# Design review: a nanobody against Trichoplax dihydroneopterin aldolase

The target was dihydroneopterin aldolase from Trichoplax, possibly a single domain of it. The site was a largely helical surface mixing charged and hydrophobic side chains, bordered by loops.

Target sequence: MAHILIKDLTMQAFVGIREEEFRNPQTVVLSLKIFTDINLARQKDDIHYTLNYVKVIEEIRLIVKRQHHKLLEYLGGDIISHLFASFDAIQHIELKVIKPKVVPDTKEVGVLISQDRSSYEAQ

Starting nanobody (VHH, 116 residues): QVQLVESGGGLVQPGGRLRLSCAASGFKSSFEFMQWYRQSPGTERELVAAIGIERDFTDYGDSVKGRFTISRDNAKTTVYLEMNSLKPEDTATYYCSAWDGRRRYWGRGTQVTVSS

Every structure and effect reported here came from computational prediction, not measurement. Numbering is sequential along each chain, with no antibody scheme. A script chose the edits, all in the binder, and each variant was compared with the template, the best design at that point.

## CDR1 and CDR2 on the helical face

After Ala50→Trp/Asp59→Leu/Arg103→Lys, the binder likely bound much more loosely, and it had no reliable pose. In CDR2, Ala50 had grazed target Leu62 and Asp59 had formed a salt bridge with target Lys65, while Arg103 in CDR3 had brushed target Tyr120. Leucine cannot pair with a charge, and tryptophan may have been too bulky. The starting design remained the template.

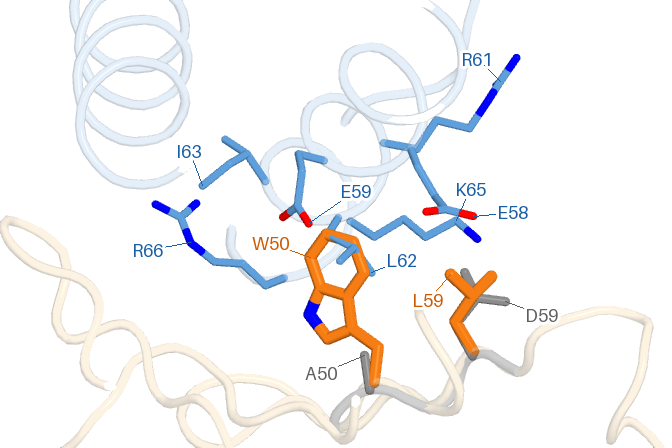
Ala50→Trp/Asp59→Leu on the template's pose near target Leu62 and Lys65, with old side chains gray, new ones orange and target residues blue. Only one of the repeated predictions is pictured each time, with dashes for its possible hydrogen bonds; a bond that most other predictions lack is treated as absent in the text.

Ser29→Arg/Glu32→Asp/Gly52→Ala was assessed next, and the binder far outperformed the template in prediction. In CDR1, the shorter Asp32 kept glutamate's packing and salt bridge with target Arg66, and still lay near the like charge of target Asp78. Positions 29 and 52 made no steady contact before or after.

Elsewhere, binder Phe57 gained packing on target Leu62 and Gly101 gained a backbone hydrogen bond to target Ser81, while Phe33 left target Leu62 and Trp99 left target Ala85. The edits may have reseated the loops, but none could be credited alone. All three were carried into the new template.

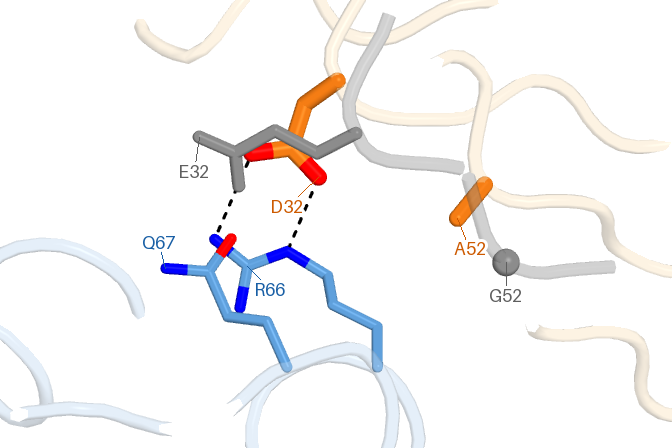
Glu32→Asp/Gly52→Ala, with target Arg66 and Gln67.

## CDR3 and its neighbours

What Asp32→Tyr/Trp99→Leu/Arg103→Ile did to predicted binding was weaken it. Tyr32 made no steady contact where aspartate had paired with target Arg66. In CDR3, Trp99 had spanned target Ile63, Asp78, Ser81 and His82, but the smaller leucine reached only His82. Ile103 gave up arginine's salt bridge to target Glu121, and the backbone bonds from binder Gly101 and Arg102 disappeared too. Lost charge pairing and lost coverage were both plausible causes.

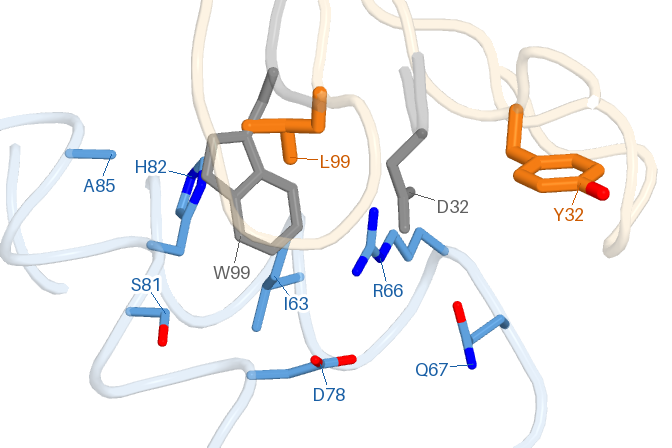
Trp99→Leu/Asp32→Tyr, with target Ile63, Arg66 and His82.

With Gly101→Thr/Arg103→Asn/Arg104→Leu, the binder was expected to grip the target far worse, and its placement was uncertain. Arg104 had formed a salt bridge with target Glu59, packed on target Ala85 and Ser86, and hydrogen-bonded to that serine. Leucine could offer only packing, and Asn103 had no charge for target Glu121. Gly101 had bonded through its backbone, so the loss of two positive charges seemed the likelier cause.

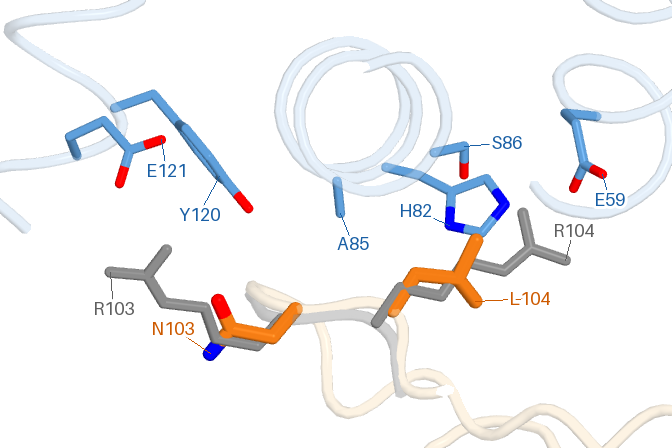
Arg104→Leu/Arg103→Asn on the template's pose, with target Glu59, Ser86 and Glu121.

The Arg55→Ser/Gly101→Val/Arg103→Lys variant was dropped, with much weaker predicted binding and no dependable pose. In CDR2, Arg55 had rested against target Gln67, which serine may have been too short to reach. Valine added a branched side chain at the backbone contact with target Ser81, and lysine kept the charge facing target Glu121 with less reach.

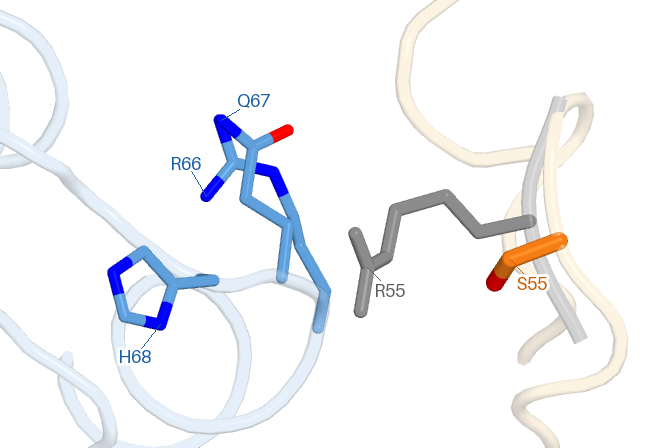
Arg55→Ser on the template's pose, with target Arg66, Gln67 and His68.

After Ala50→Trp/Arg55→Tyr/Trp99→Glu, the binder likely bound far more loosely and could not be placed with confidence. Glutamate replaced the broad ring over target Ile63 and His82 with a negative charge near target Asp78, probably a poor match. Tyr55 put a rigid ring where a flexible chain had met target Gln67, and Trp50 again risked crowding target Leu62.

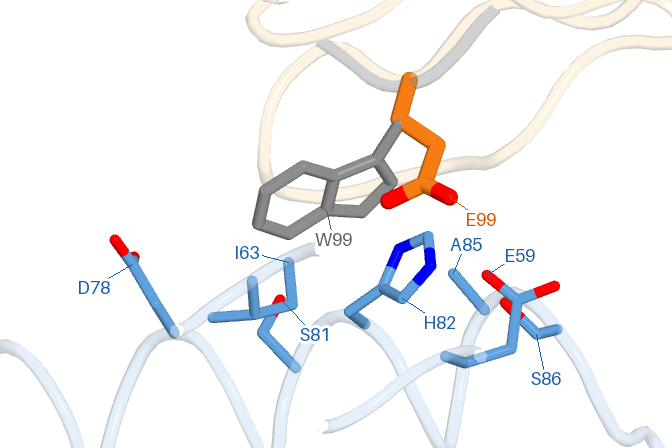
Trp99→Glu on the template's pose, with target Ile63, Asp78 and His82.

## Around target Leu62, Lys65 and Arg66

Arg55→Lys/Phe57→Ala/Asp59→Asn fell far short of the template in prediction, without a trustworthy pose. The CDR2 ring of Phe57 had lain across target Leu62, Lys65 and Arg66, whose long carbon stems suit aromatic packing. Alanine removed that ring, and Asn59 removed the charge paired with target Lys65. Either loss could have mattered more than the conservative edit beside target Gln67.

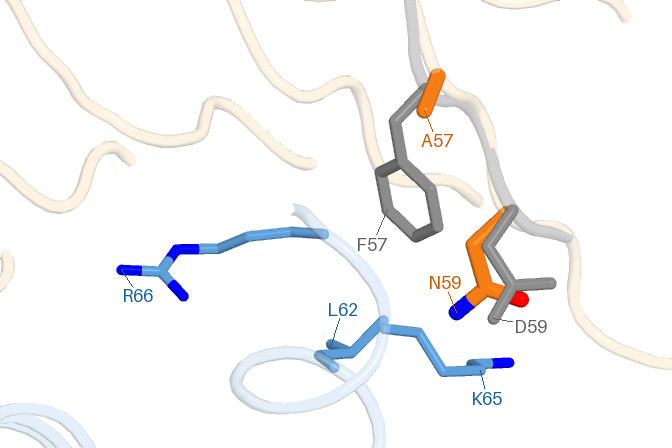
Asp59→Asn/Phe57→Ala on the template's pose, with target Leu62, Lys65 and Arg66.

The predicted effect of Phe33→Val/Ala50→Arg/Asp59→Val was a large weakening, with no settled binding position. In CDR1, Phe33 had packed on target Ile63, Arg66 and His82, a spread that valine was probably too short to cover. Arg50 brought a long, charged side chain to hydrophobic target Leu62, and Val59 could not form the salt bridge to target Lys65.

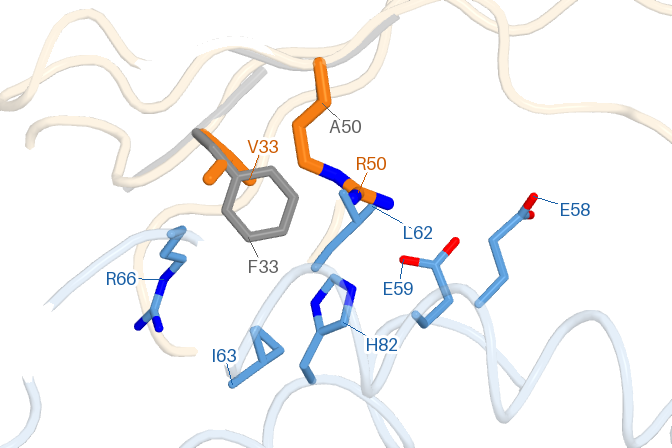
Ala50→Arg/Phe33→Val on the template's pose, with target Leu62, Ile63 and Arg66.

With Asp32→Glu/Gln35→Arg/Asp59→Gln, the modelled grip was much worse and the pose unreliable. Glu32 had already paired with target Arg66 in the starting design, which made the other edits more suspect. Gln35 had only skimmed target Glu59 and Leu62, and arginine may not have fitted there despite the attractive charge. Binder Gln59 left target Lys65 without its acidic partner.

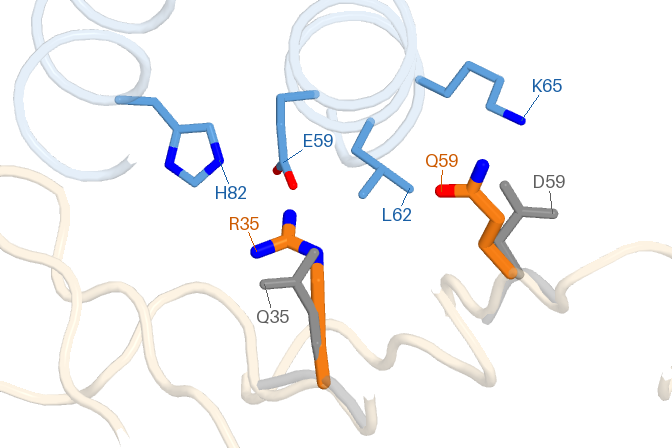
Gln35→Arg/Asp59→Gln on the template's pose, with target Glu59, Leu62 and Lys65.

The Asp32→Leu/Phe57→Trp/Arg104→Ser variant was set aside, since it was predicted to bind far worse and found no convincing pose. Leu32 and Ser104 removed the charges that had paired with target Arg66 and Glu59, and serine offered little reach toward target Ala85 and Ser86. The effect of the larger ring at 57 could not be separated from those losses.

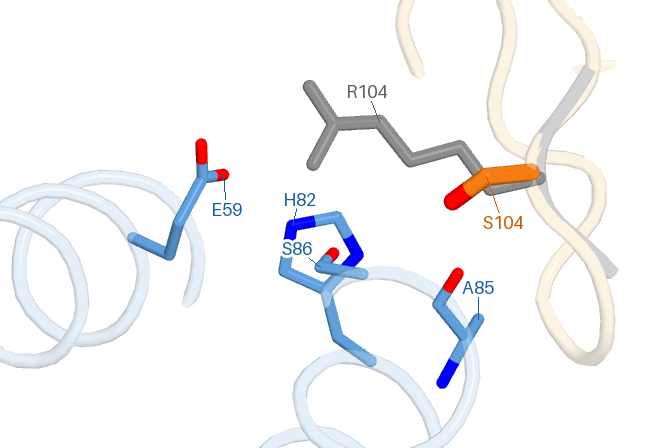
Arg104→Ser on the template's pose, with target Glu59, Ala85 and Ser86.

## CDR1 beside target Arg66 and Gln67

After Asp32→Glu/Phe33→Glu/Ile53→Ser, the binder likely bound much more weakly. Glu33 took over the salt bridge to target Arg66 but lost phenylalanine's packing on target Ile63 and His82, while Glu32 merely brushed target Gln67. Position 53 made no steady contact in either form.

Binder Glu54 gained contacts with target Gln67 and His68, but Trp99 left target Ile63 and Gly101 lost its bond to target Ser81. A salt bridge from position 33 apparently did not make up for the lost hydrophobic contact.

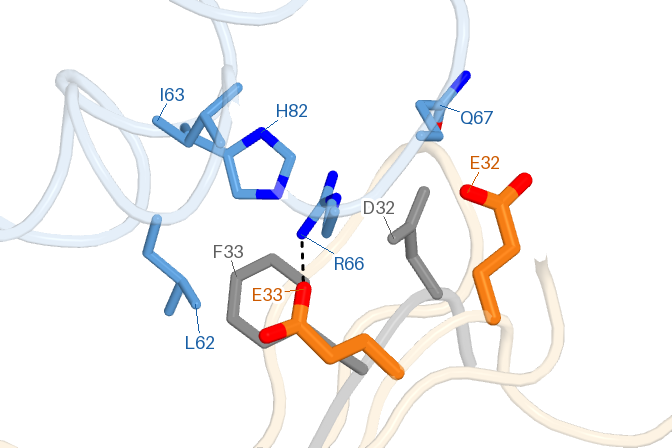
Phe33→Glu/Asp32→Glu, with target Ile63, Arg66 and Gln67.

When Asp32→Pro/Phe33→Val/Arg55→Ile was assessed, it badly underperformed the template in prediction and gave no credible pose. Proline removed the charge facing target Arg66 and may have distorted CDR1. The short, branched side chains at 33 and 55 probably reached less well toward target Ile63 and Gln67, respectively.

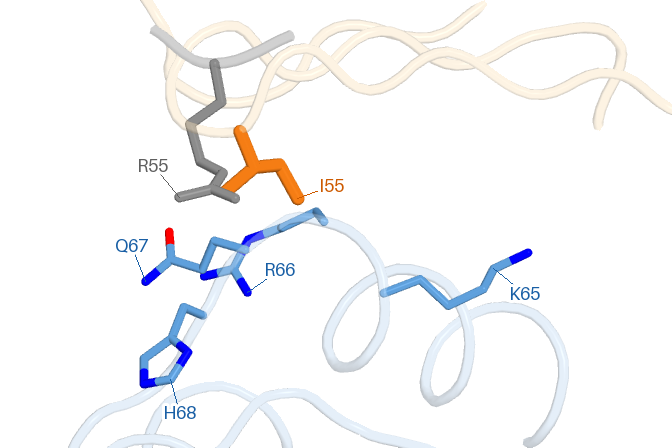
Arg55→Ile on the template's pose, with target Arg66 and Gln67.

What Asp32→His/Glu54→Asp/Arg103→Glu did to computed binding was weaken it sharply, leaving the pose in doubt. Histidine could not replace the negative charge at target Arg66, and Glu103 turned an attraction to target Glu121 into a likely repulsion. Glu54 had made no steady contact in the template, so shortening it was the less obvious cause.

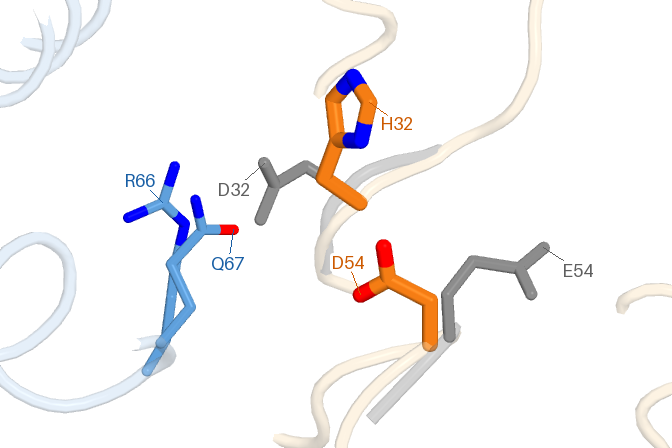
Asp32→His/Glu54→Asp on the template's pose, with target Arg66 and Gln67.

With Phe33→Leu/Arg55→Phe/Asp59→Ser, the binder was predicted to hold the target far less well, and no clear pose emerged. Leucine kept a hydrophobic side chain where Phe33 had met target Ile63 and Arg66. The CDR2 edits changed the chemistry more, putting a nonpolar ring beside target Gln67 and removing the salt-bridge partner of target Lys65.

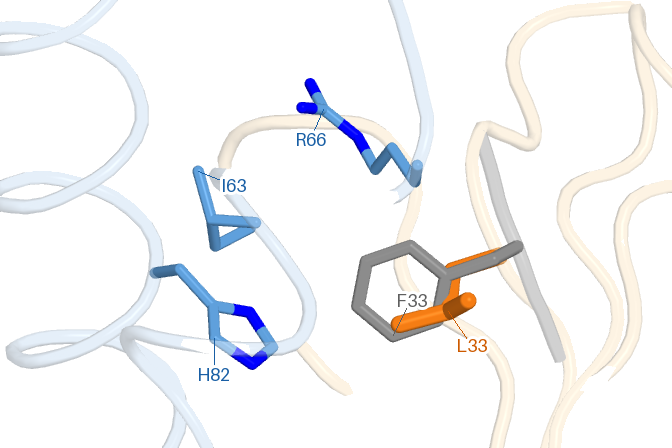
Phe33→Leu on the template's pose, with target Ile63, Arg66 and His82.

## CDR3 along target Ser81 to Ser86

The Phe33→Met/Gly101→Arg/Arg104→Tyr variant was discarded, with far poorer predicted binding and an uncertain pose. Methionine kept position 33 hydrophobic. Arg101 added a large, charged side chain at the backbone contact with target Ser81, and Tyr104 replaced a flexible cation near target Glu59 and Ser86 with a rigid ring. Either could have disturbed the seating of CDR3.

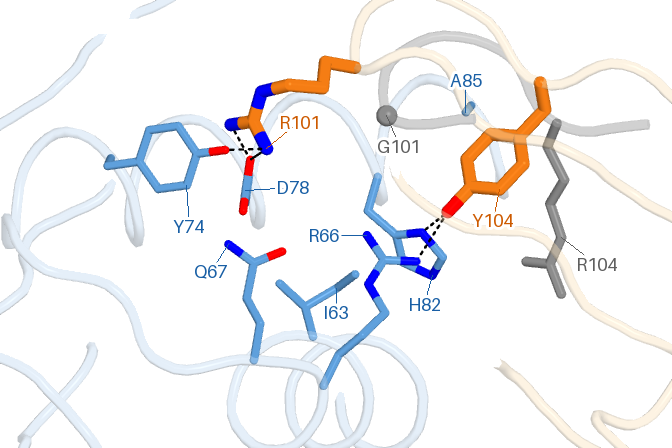
Arg104→Tyr/Gly101→Arg, with target Asp78, His82 and Ala85.

After Arg55→Gln/Asp59→Glu/Trp99→Phe, the binder likely bound far more loosely. Gln55 still packed on target Gln67 and added a hydrogen bond, and binder Glu59 kept the contacts with target Leu62 and Lys65. Phe99 retained most of tryptophan's packing, exchanging target Asp78 for Ala85. Binder Gly101 lost its bond to target Ser81, while Arg104 gained one to target His82. These modest changes did not explain so large a drop.

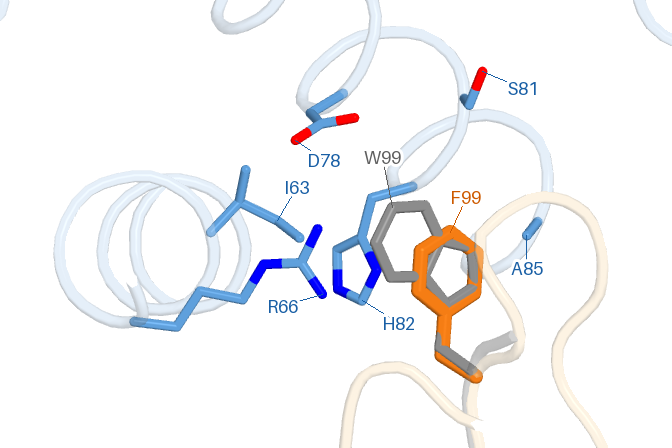
Trp99→Phe, with target Ile63, Asp78, Ser81 and His82.

Phe33→Leu/Gly101→Thr/Arg104→Lys outperformed the template in prediction. Leu33 kept target Arg66 and packed on target Leu62 in place of Ile63 and His82. Thr101 preserved the backbone bond to target Ser81. Lys104 kept the packing on target Ala85 and Ser86 and the hydrogen bond to the latter, though it lost the salt bridge to target Glu59.

Elsewhere, binder Gln35 gained packing on target Leu62, Trp99 reached target Arg66, and Arg103 bonded to the backbone of target Glu121. Binder Arg45 lost a bond to target Lys55, and Arg102 lost packing on target Gln123. Better packing may have outweighed the losses, though no edit was isolated. Leu33 and Thr101 had each appeared in a much poorer variant, so their effects evidently depended on the accompanying edits. This design became the template.

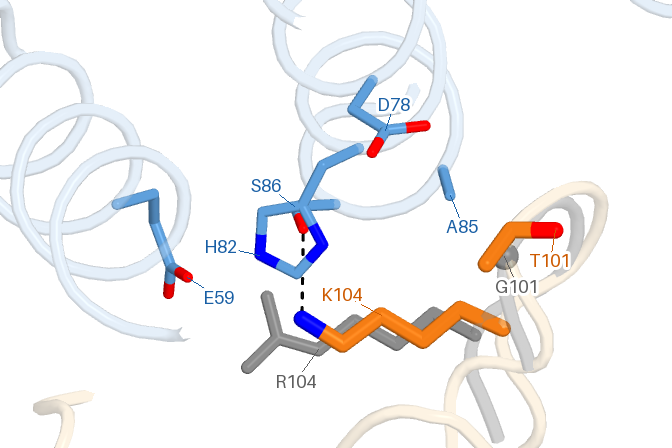
Arg104→Lys/Gly101→Thr, with target Glu59, Ala85 and Ser86.

## The loop contacts flanking the helices

The modelled effect of Arg55→Ser/Arg102→Pro/Lys104→Gln was to weaken binding greatly, and no firm pose remained. Arg55 had packed on and hydrogen-bonded to target Gln67, despite the nearby like charge of target Arg66. Arg102 had bonded through its backbone to target Tyr120, an arrangement that proline, rigid and lacking an amide hydrogen, could have disrupted. Gln104 also removed the positive charge beside target Ser86.

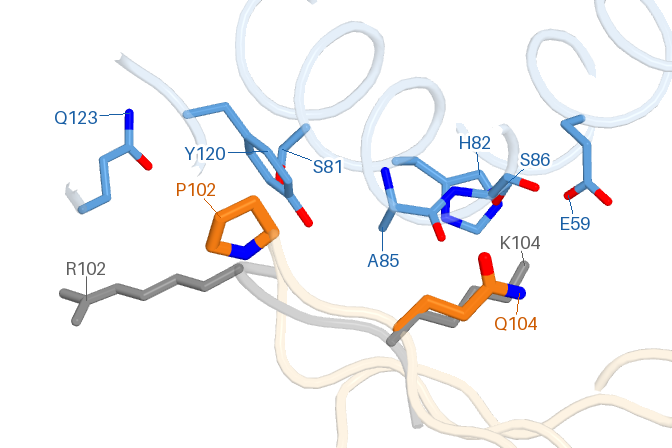
Lys104→Gln/Arg102→Pro on the template's pose, with target Ser86 and Tyr120.

With Asp32→Asn/Leu33→Met/Phe57→Trp, the binder was expected to grip the target worse. Asn32 exchanged the salt bridge to target Arg66 for hydrogen bonds to target Arg66 and Gln67. Met33 kept target Leu62 but lost Arg66, while Trp57 preserved phenylalanine's packing and added a bond to the backbone of target Lys65. Binder Lys104 gained a salt bridge to target Glu59, and Gln35 left target Leu62. The new polar contacts apparently did not offset the looser hold on target Arg66.

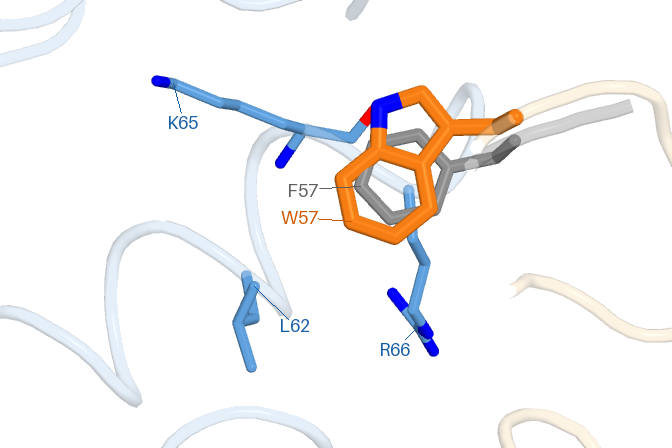
Phe57→Trp, with target Leu62, Lys65 and Arg66.

## What this target wants

The best design carried Ser29→Arg/Glu32→Asp/Phe33→Leu/Gly52→Ala/Gly101→Thr/Arg104→Lys. It was predicted to bind far better than the start, with a confidently modelled interface.

Final sequence: QVQLVESGGGLVQPGGRLRLSCAASGFKRSFDLMQWYRQSPGTERELVAAIAIERDFTDYGDSVKGRFTISRDNAKTTVYLEMNSLKPEDTATYYCSAWDTRRKYWGRGTQVTVSS

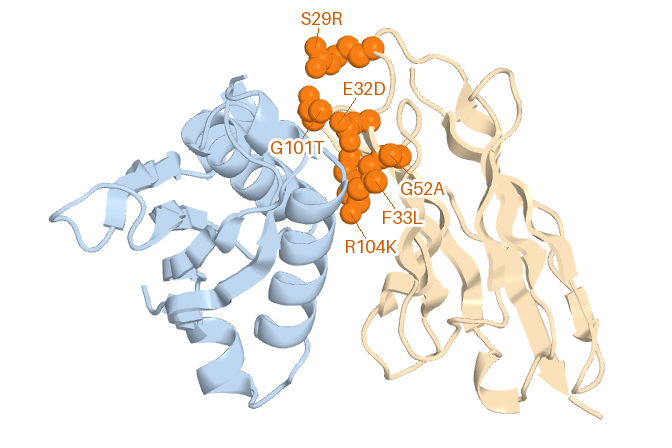
The whole final complex, with the target pale blue, the binder pale orange and side chains that differ from the start as orange spheres.

Because edits always came in groups, the preferences at single positions were inferences. The predictions favored a hydrophobic core flanked by acidic residues. Binder Leu33, Ala50 and Phe57 covered target Leu62, and Trp99 spread from target Ile63 and Arg66 to His82. On either side, binder Asp32 and Asp59 paired with target Arg66 and Lys65.

At the edges, the predictions favored binder Arg55 against target Gln67, and glycine or threonine at 101 for the backbone bond to target Ser81. They also favored Arg102 and Arg103 along the target's C-terminal tail, and a long, basic side chain at 104 against target Ala85 and Ser86. Binder Gln35 and framework Tyr37 hydrogen-bonded to target Glu59. Framework Glu44 and Leu47 met target Asn52 and Glu58, but no framework contact was tested by an edit.

The predictions argued against neutralizing binder position 32 or 59, putting bulk at 50, shrinking the rings at 57 or 99, placing an acid at 33 or 99, and removing the positive charges from CDR3. Extra hydrogen bonds were no guarantee of better predicted binding, and every variant that kept a reliable pose but lost the bond to target Ser81 fared worse.